# Fitting a helical minibinder to a DUF3892 domain

Loops pose an awkward chemical problem for a helical binder. Their exposed backbone groups need hydrogen-bond partners to replace water, while the side chains between them may need a nonpolar cover. This site, on a DUF3892 domain-containing protein from Cellulomonas, combined such loops with strands bearing arginines.

Target sequence: MSIRITHIRLSDGIRDHEHITDVRWTSREDHGEGVSSSAAVVKWIDKEGGRAFVGSNGTEQRVTTVHPAFGTAHLRTCADGSWTDNLLALDEF

The starting minibinder had three helices: SEERQEEAERAVREMDRLSHQVARRLMREIRRLGGGDIRRHRRRLRRVFEEAMREALEEFAREMPRHRDVLRDFRRQLEEFSRRMFGR

In silico complex, binder last:
Amino acid sequence: MSIRITHIRLSDGIRDHEHITDVRWTSREDHGEGVSSSAAVVKWIDKEGGRAFVGSNGTEQRVTTVHPAFGTAHLRTCADGSWTDNLLALDEF
Amino acid sequence: SEERQEEAERAVREMDRLSHQVARRLMREIRRLGGGDIRRHRRRLRRVFEEAMREALEEFAREMPRHRDVLRDFRRQLEEFSRRMFGR
Repeated sequence: MSIRITHIRLSDGIRDHEHITDVRWTSREDHGEGVSSSAAVVKWIDKEGGRAFVGSNGTEQRVTTVHPAFGTAHLRTCADGSWTDNLLALDEF
Repeated sequence: SEERQEEAERAVREMDRLSHQVARRLMREIRRLGGGDIRRHRRRLRRVFEEAMREALEEFAREMPRHRDVLRDFRRQLEEFSRRMFGR
């Protein structure tokens, strides 16, 4: 199962990856929709092999998890071997 | 591409591994000093952290030469922690 993240919710209005609290998503297989916490998505990717993306049609960027020793586990996007900020570019909900 | 995405994921996992290696070296030194009074030994603990940080960043750069953006974020993460923990 895989999802496309379409919207983010930020704590305290701070636009950075560690302040993303929730994401709104659609299933790429059946187009169902949902909202999940960032932590739940991190766990789903790590523990259940979930796949998440931002964007569409050849510009999709895969979401990966980051587990810094000195910070909060969070989600980020990568494209062509580089970090991107495409999660932070999403609309809030 | 899938190949590039997998390389990026490997770089992220290596950054995470090395950051935990730095944390373990710092915690070992704190334990050697008899506990968690970081302020009393701030200069020494900063030196231990900075040495571990330098070694981790060098190792990452050697292993992941094509991932300079991940390296930059890794360095920023470590420098920010140093400012919060040891000042300046």

Every structure here was computed, as was every verdict on whether binding rose, fell or held; nothing was measured. A script chose the edits, all in the binder, and each mutant was compared with the best design so far, called the parent.

## The polar residues along helix 1

E9L replaced a glutamate that formed a salt bridge with the target's R62. By the model, the mutant was less likely to bind. It had no reliable pose to inspect, but leucine cannot pair with a charge, so losing the bridge was a plausible cause.

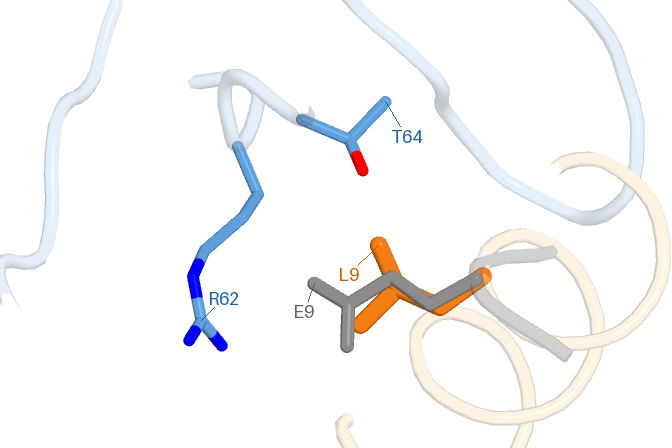
E9L near the target's R62 and T64, with the old side chain in gray, the new one in orange and target residues in blue. Throughout, dashed lines are the polar contacts of just the one model drawn; a bond that most other predictions lack is treated as absent in the text.

D16Y changed an aspartate that lay against the target's H67 and hydrogen-bonded to its backbone. Predicted binding became less likely, and the binder could not be placed with confidence. A long aromatic side chain probably could not reproduce the close backbone bond of a short carboxylate.

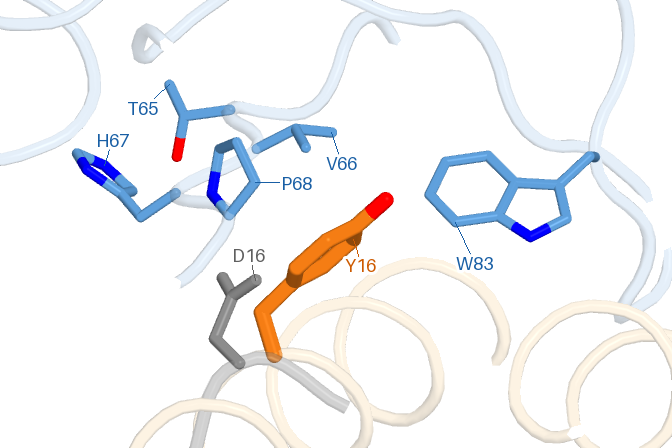
D16Y beside the target's V66, H67 and P68.

S1A altered the binder's first residue, which only grazed the target's D80. The model judged this mutant less likely to bind and settled on no dependable pose. So faint a contact did not explain the result.

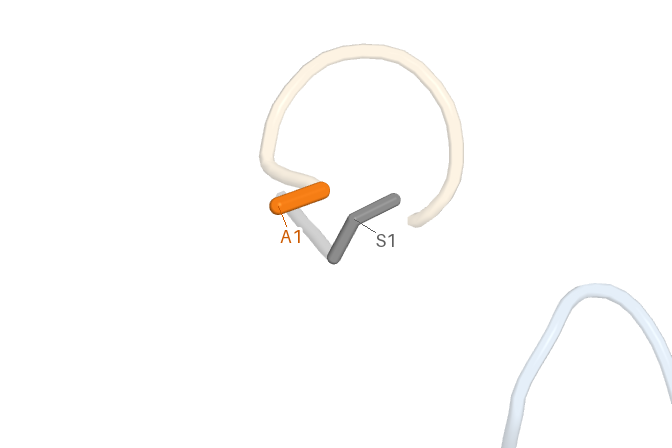
S1A, laid onto the earlier design's pose, with no target residue near enough to draw.

S19E exchanged a serine that hydrogen-bonded to the backbone of the target's A69. The computed chance of binding fell, again without a trustworthy pose. Glutamate is longer and, when charged, cannot donate a hydrogen bond as serine can, so it may have fitted this loop poorly.

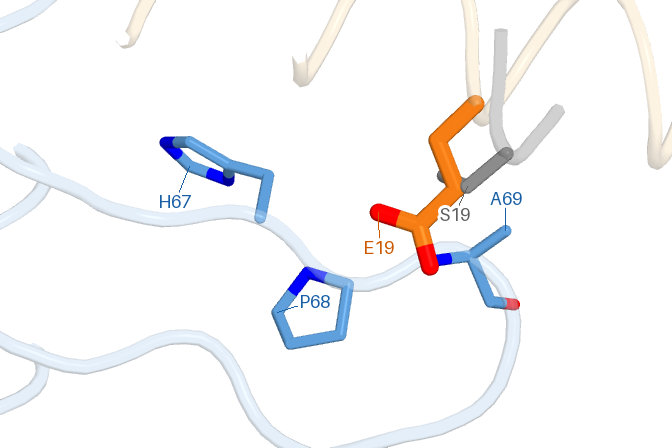
S19E next to the target's H67, P68 and A69.

## Around the target's F70

F81I edited a helix 3 phenylalanine that rested on the target's F70. This mutant was less likely to bind, according to the model, and its placement was uncertain. Isoleucine kept the nonpolar character but perhaps lacked the reach to cover the target's ring.

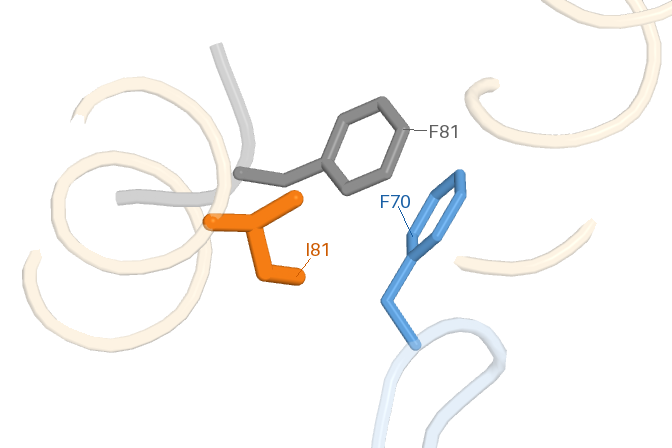
F81I facing the target's F70.

F49Y added a hydroxyl to a helix 2 ring that also touched the target's F70. The predicted likelihood of binding stayed about the same. Tyrosine kept the contact, suggesting that there was room for the hydroxyl but little use for it. The starting design remained the parent.

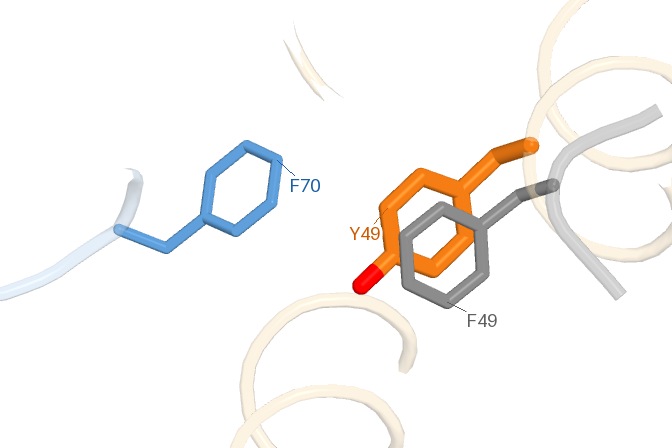
F49Y against the target's F70.

## The W83 patch and the H67 loop

A8F and M64Q came together. The binder's A8 sat on the target's C78, while its M64, in a loop, had no lasting target contact. The model found the mutant far more likely to bind, and it became the parent.

The new F8 spread across the target's C78, G81, S82 and W83, whereas Q64 stayed clear of the interface. Elsewhere, the binder's V12 left the target's V66, its D73 lost a hydrogen bond to the target's W83, and its R76 came close to the target's like-charged R76. Broader nonpolar cover from F8 was an appealing explanation, though this mutant alone could not separate the edits.

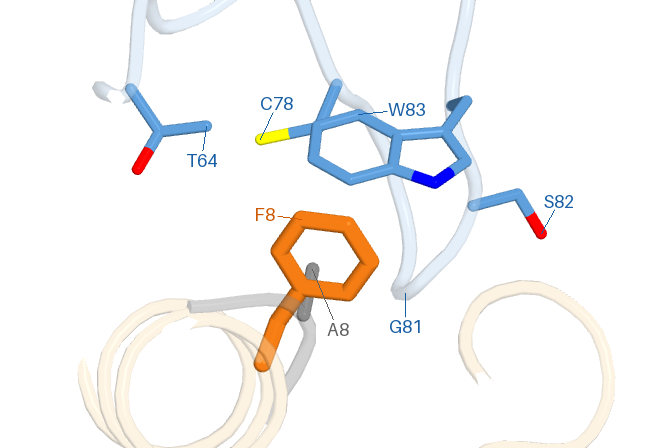
A8F among the target's C78, G81, S82 and W83.

D16G was paired with Q77E. The binder's D16 held the backbone of the target's H67, and its Q77 brushed the target's P68, A69 and F70. Binding became far less likely in the prediction. G16 scarcely reached H67, E77 settled on P68, and the binder's D69 lost a hydrogen bond to the backbone of the target's W83. Removing the aspartate may have hurt, as with D16Y, but the new charge at position 77 could also have contributed.

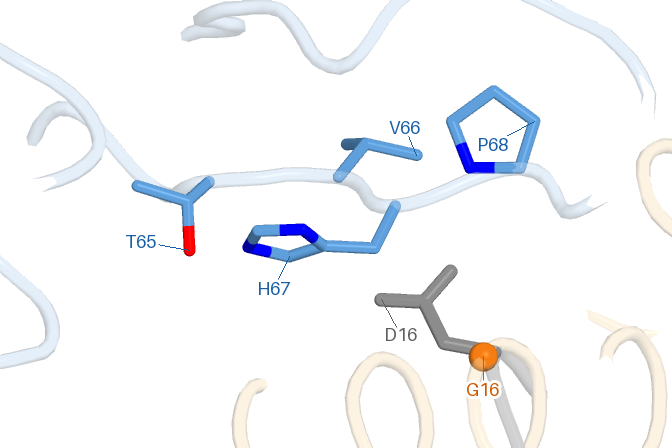
D16G alongside the target's V66, H67 and P68.

F8G removed the ring covering the target's C78, G81, S82 and W83. By the model, the mutant was far less likely to bind. Glycine made only glancing contact with C78 and G81, and new packing by the binder's V12, M15 and H67 did not compensate. Since Q64 was still present, this pointed to the importance of F8, although glycine may also have loosened the helix.

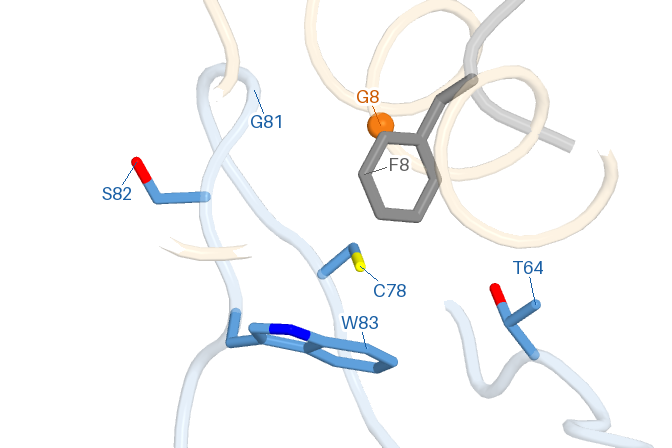
F8G opposite the target's C78, G81, S82 and W83.

F74L changed a helix 3 residue with no steady hold on the target. The mutant came out more likely to bind in the model and took over as parent. L74 made no steady target contact either, and the binder's D69 lost its hydrogen bond to the backbone of the target's W83. The contacts did not explain the gain; altered packing within the binder was one possibility.

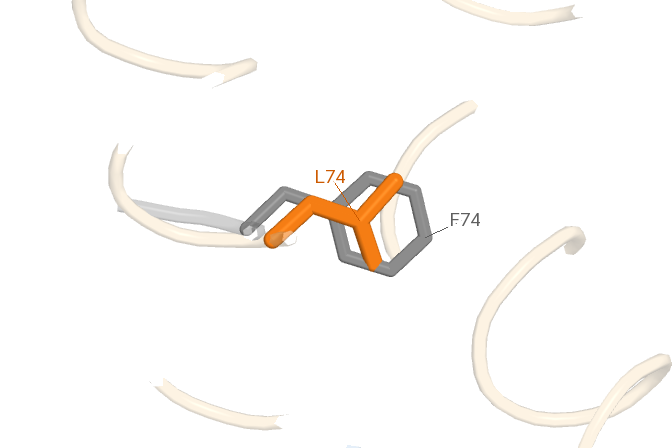
F74L, with no target residue close enough to be shown.

D69R arrived with F81M. The binder's D69 hydrogen-bonded to the target's S82, and its F81 leaned on the target's F70. Together the edits made predicted binding far less likely. R69 touched S82 without the hydrogen bond. M81 still met F70, but the binder's F49 and L78 no longer did, and its S19 lost the backbone bond to the target's A69. The grip on that loop seemed to have loosened, though neither edit could be blamed alone.

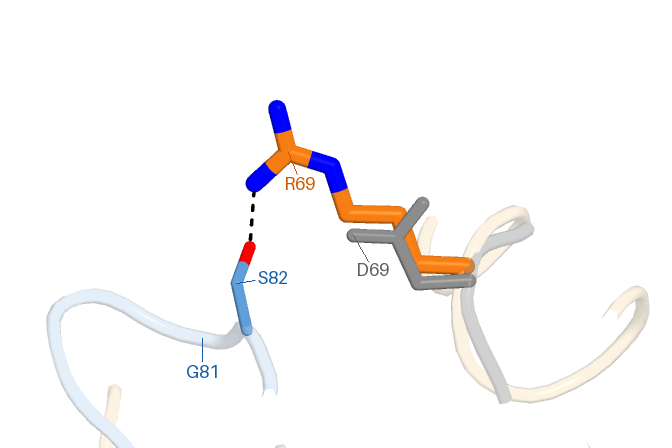
D69R near the target's G81 and S82.

F8I put a branched side chain in place of the ring spanning the target's C78, G81, S82 and W83. The model rated it about as likely to bind, and the parent kept F8. Isoleucine reached only C78 and G81, but the binder's V12 and M15 picked up the target's V66 and W83, respectively, and its H20 bonded to the backbone of the target's H67. Nonpolar bulk apparently served here even without a ring.

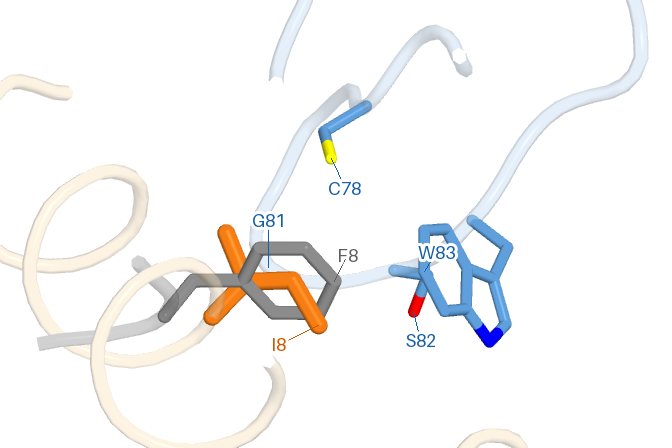
F8I by the target's C78, G81, S82 and W83.

F8W enlarged the ring on that same patch. The modelled chance of binding dropped. Tryptophan touched the same target residues as phenylalanine, and the binder even gained hydrogen bonds from its R4 and D69 to the target's backbone. The contacts offered no clear reason, though the larger ring, with its polar NH, may have fitted less comfortably.

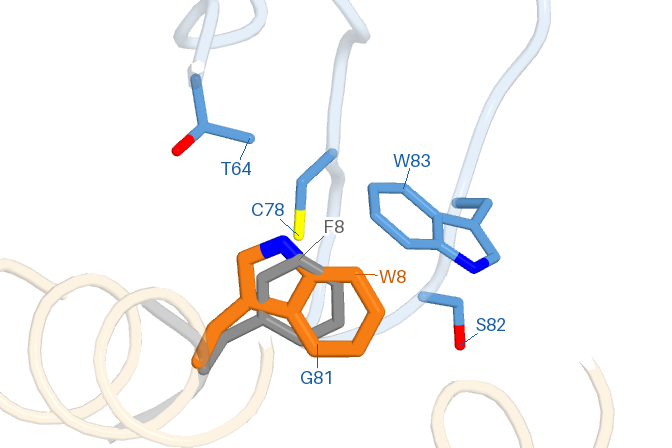
F8W amid the target's T64, C78, G81, S82 and W83.

## Helix 3 and its neighbors

D73E lengthened an acidic side chain that formed a salt bridge with the target's R76. By the model, this mutant was more likely to bind, and it became the parent. E73 kept the bridge and also lay against the target's W83, as the binder's M15 and D69 now did, with D69 adding a backbone hydrogen bond. The binder's R76 no longer crowded the target's R76. The extra methylene probably let charge pairing and packing coexist.

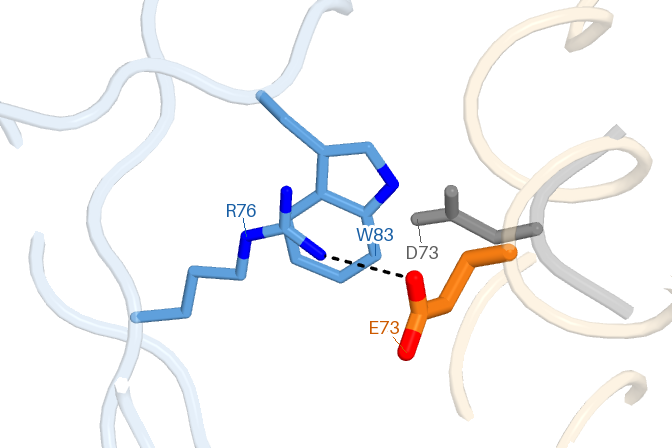
D73E with the target's R76 and W83.

A23L and Q77M were made at once, where the binder's A23 touched the target's F70 and its Q77 now rested on the target's P68. The computation put this mutant as far less likely to bind. L23 reached both A69 and F70, and M77 stayed on P68. Across the interface, the binder's M15 lost its packing on the target's W83, and its D69 lost the hydrogen bond there. Added bulk may have shifted the binder, but the responsible edit was unresolved.

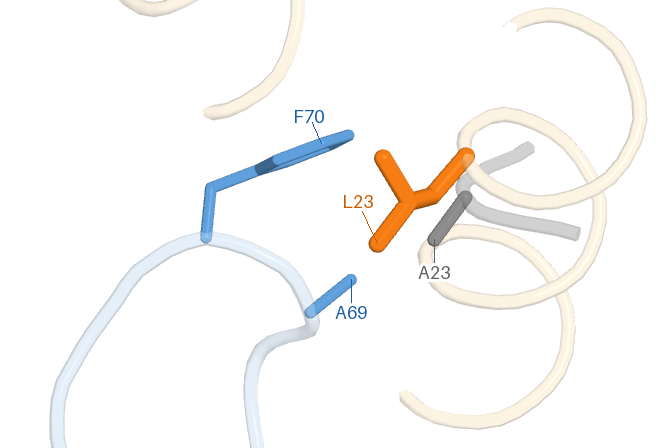
A23L beside the target's A69 and F70.

E2G accompanied V70A. The binder's E2 just skimmed the target's R62, while its V70 packed against the target's W83. Binding was predicted to be less likely. G2 had no steady contact, A70 still touched W83, and the binder's D69 lost its backbone hydrogen bond to that tryptophan. Thinner cover on W83 or a floppier start to helix 1 could each have played a part.

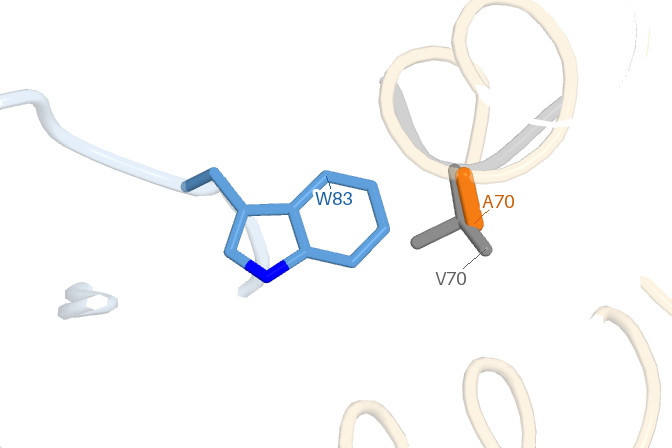
V70A against the target's W83.

F8Y added a hydroxyl to the ring lying over the target's C78, G81, S82 and W83. In the model, the mutant was far less likely to bind. Y8 gained the target's T64 and lost S82, and the R76 side chains of binder and target drew close again. The hydroxyl may have been costly to bury, or may have nudged the ring out of place.

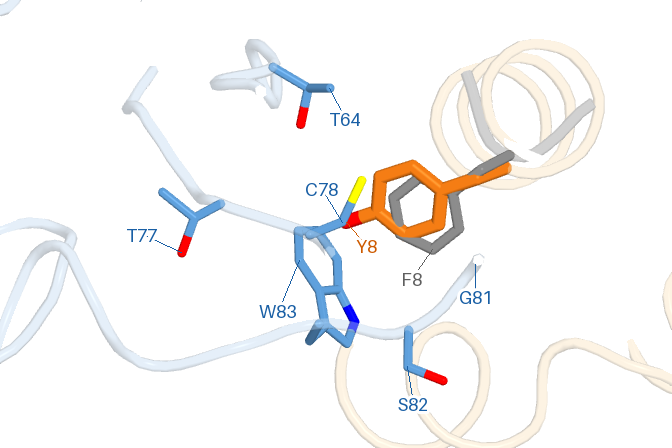
F8Y surrounded by the target's T64, C78, G81, S82 and W83.

L78F swapped a leucine that touched the target's F70 for an aromatic residue. The computed likelihood of binding hardly moved, so the parent kept L78. Phenylalanine held the same contact, suggesting that either nonpolar shape would do.

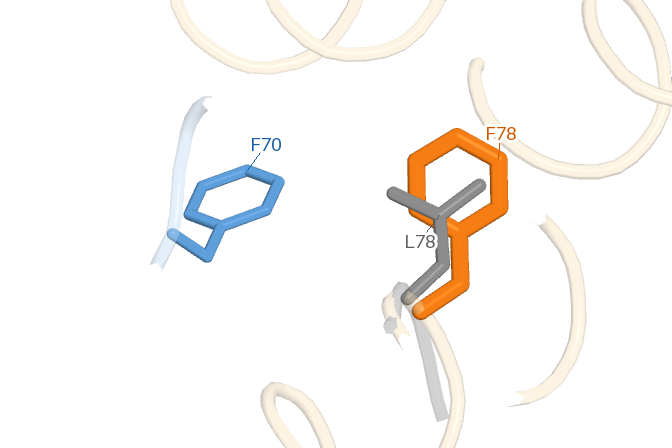
L78F next to the target's F70.

## What this target wants

The best design carried A8F, M64Q, D73E and F74L. It had a confidently predicted interface and, by the model, was far more likely to bind than the starting design.

Final sequence: SEERQEEFERAVREMDRLSHQVARRLMREIRRLGGGDIRRHRRRLRRVFEEAMREALEEFAREQPRHRDVLRELRRQLEEFSRRMFGR

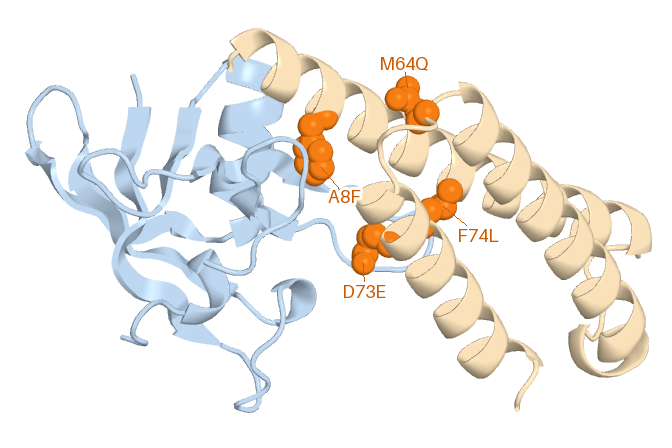
The final complex, with the target in pale blue, the binder in pale orange and side chains that differ from the start as orange spheres.

The predictions favored nonpolar cover at both of the target's aromatic patches. Near C78 and W83, binder position 8 did best with phenylalanine or isoleucine, and worse with glycine, tryptophan or tyrosine. The binder's V12, M15, D69 and V70 also enclosed W83. The target's F70 lay among the binder's V22, A23, F49, L78 and F81. Tyrosine at 49 and phenylalanine at 78 were tolerated, but isoleucine at 81 was not.

Between the patches, the model favored short polar side chains, the binder's D16 and S19, bonding to the target's backbone at H67 and A69. It preferred glutamate to aspartate at binder position 73, opposite the target's R76, and leucine to phenylalanine at 74, away from the target. E9 was also worth keeping, although its salt bridge was absent from the final structure.

The changes to avoid, by these predictions, were bulkier replacements for the backbone-binding residues and a tiny, oversized or hydroxyl-bearing side chain at binder position 8.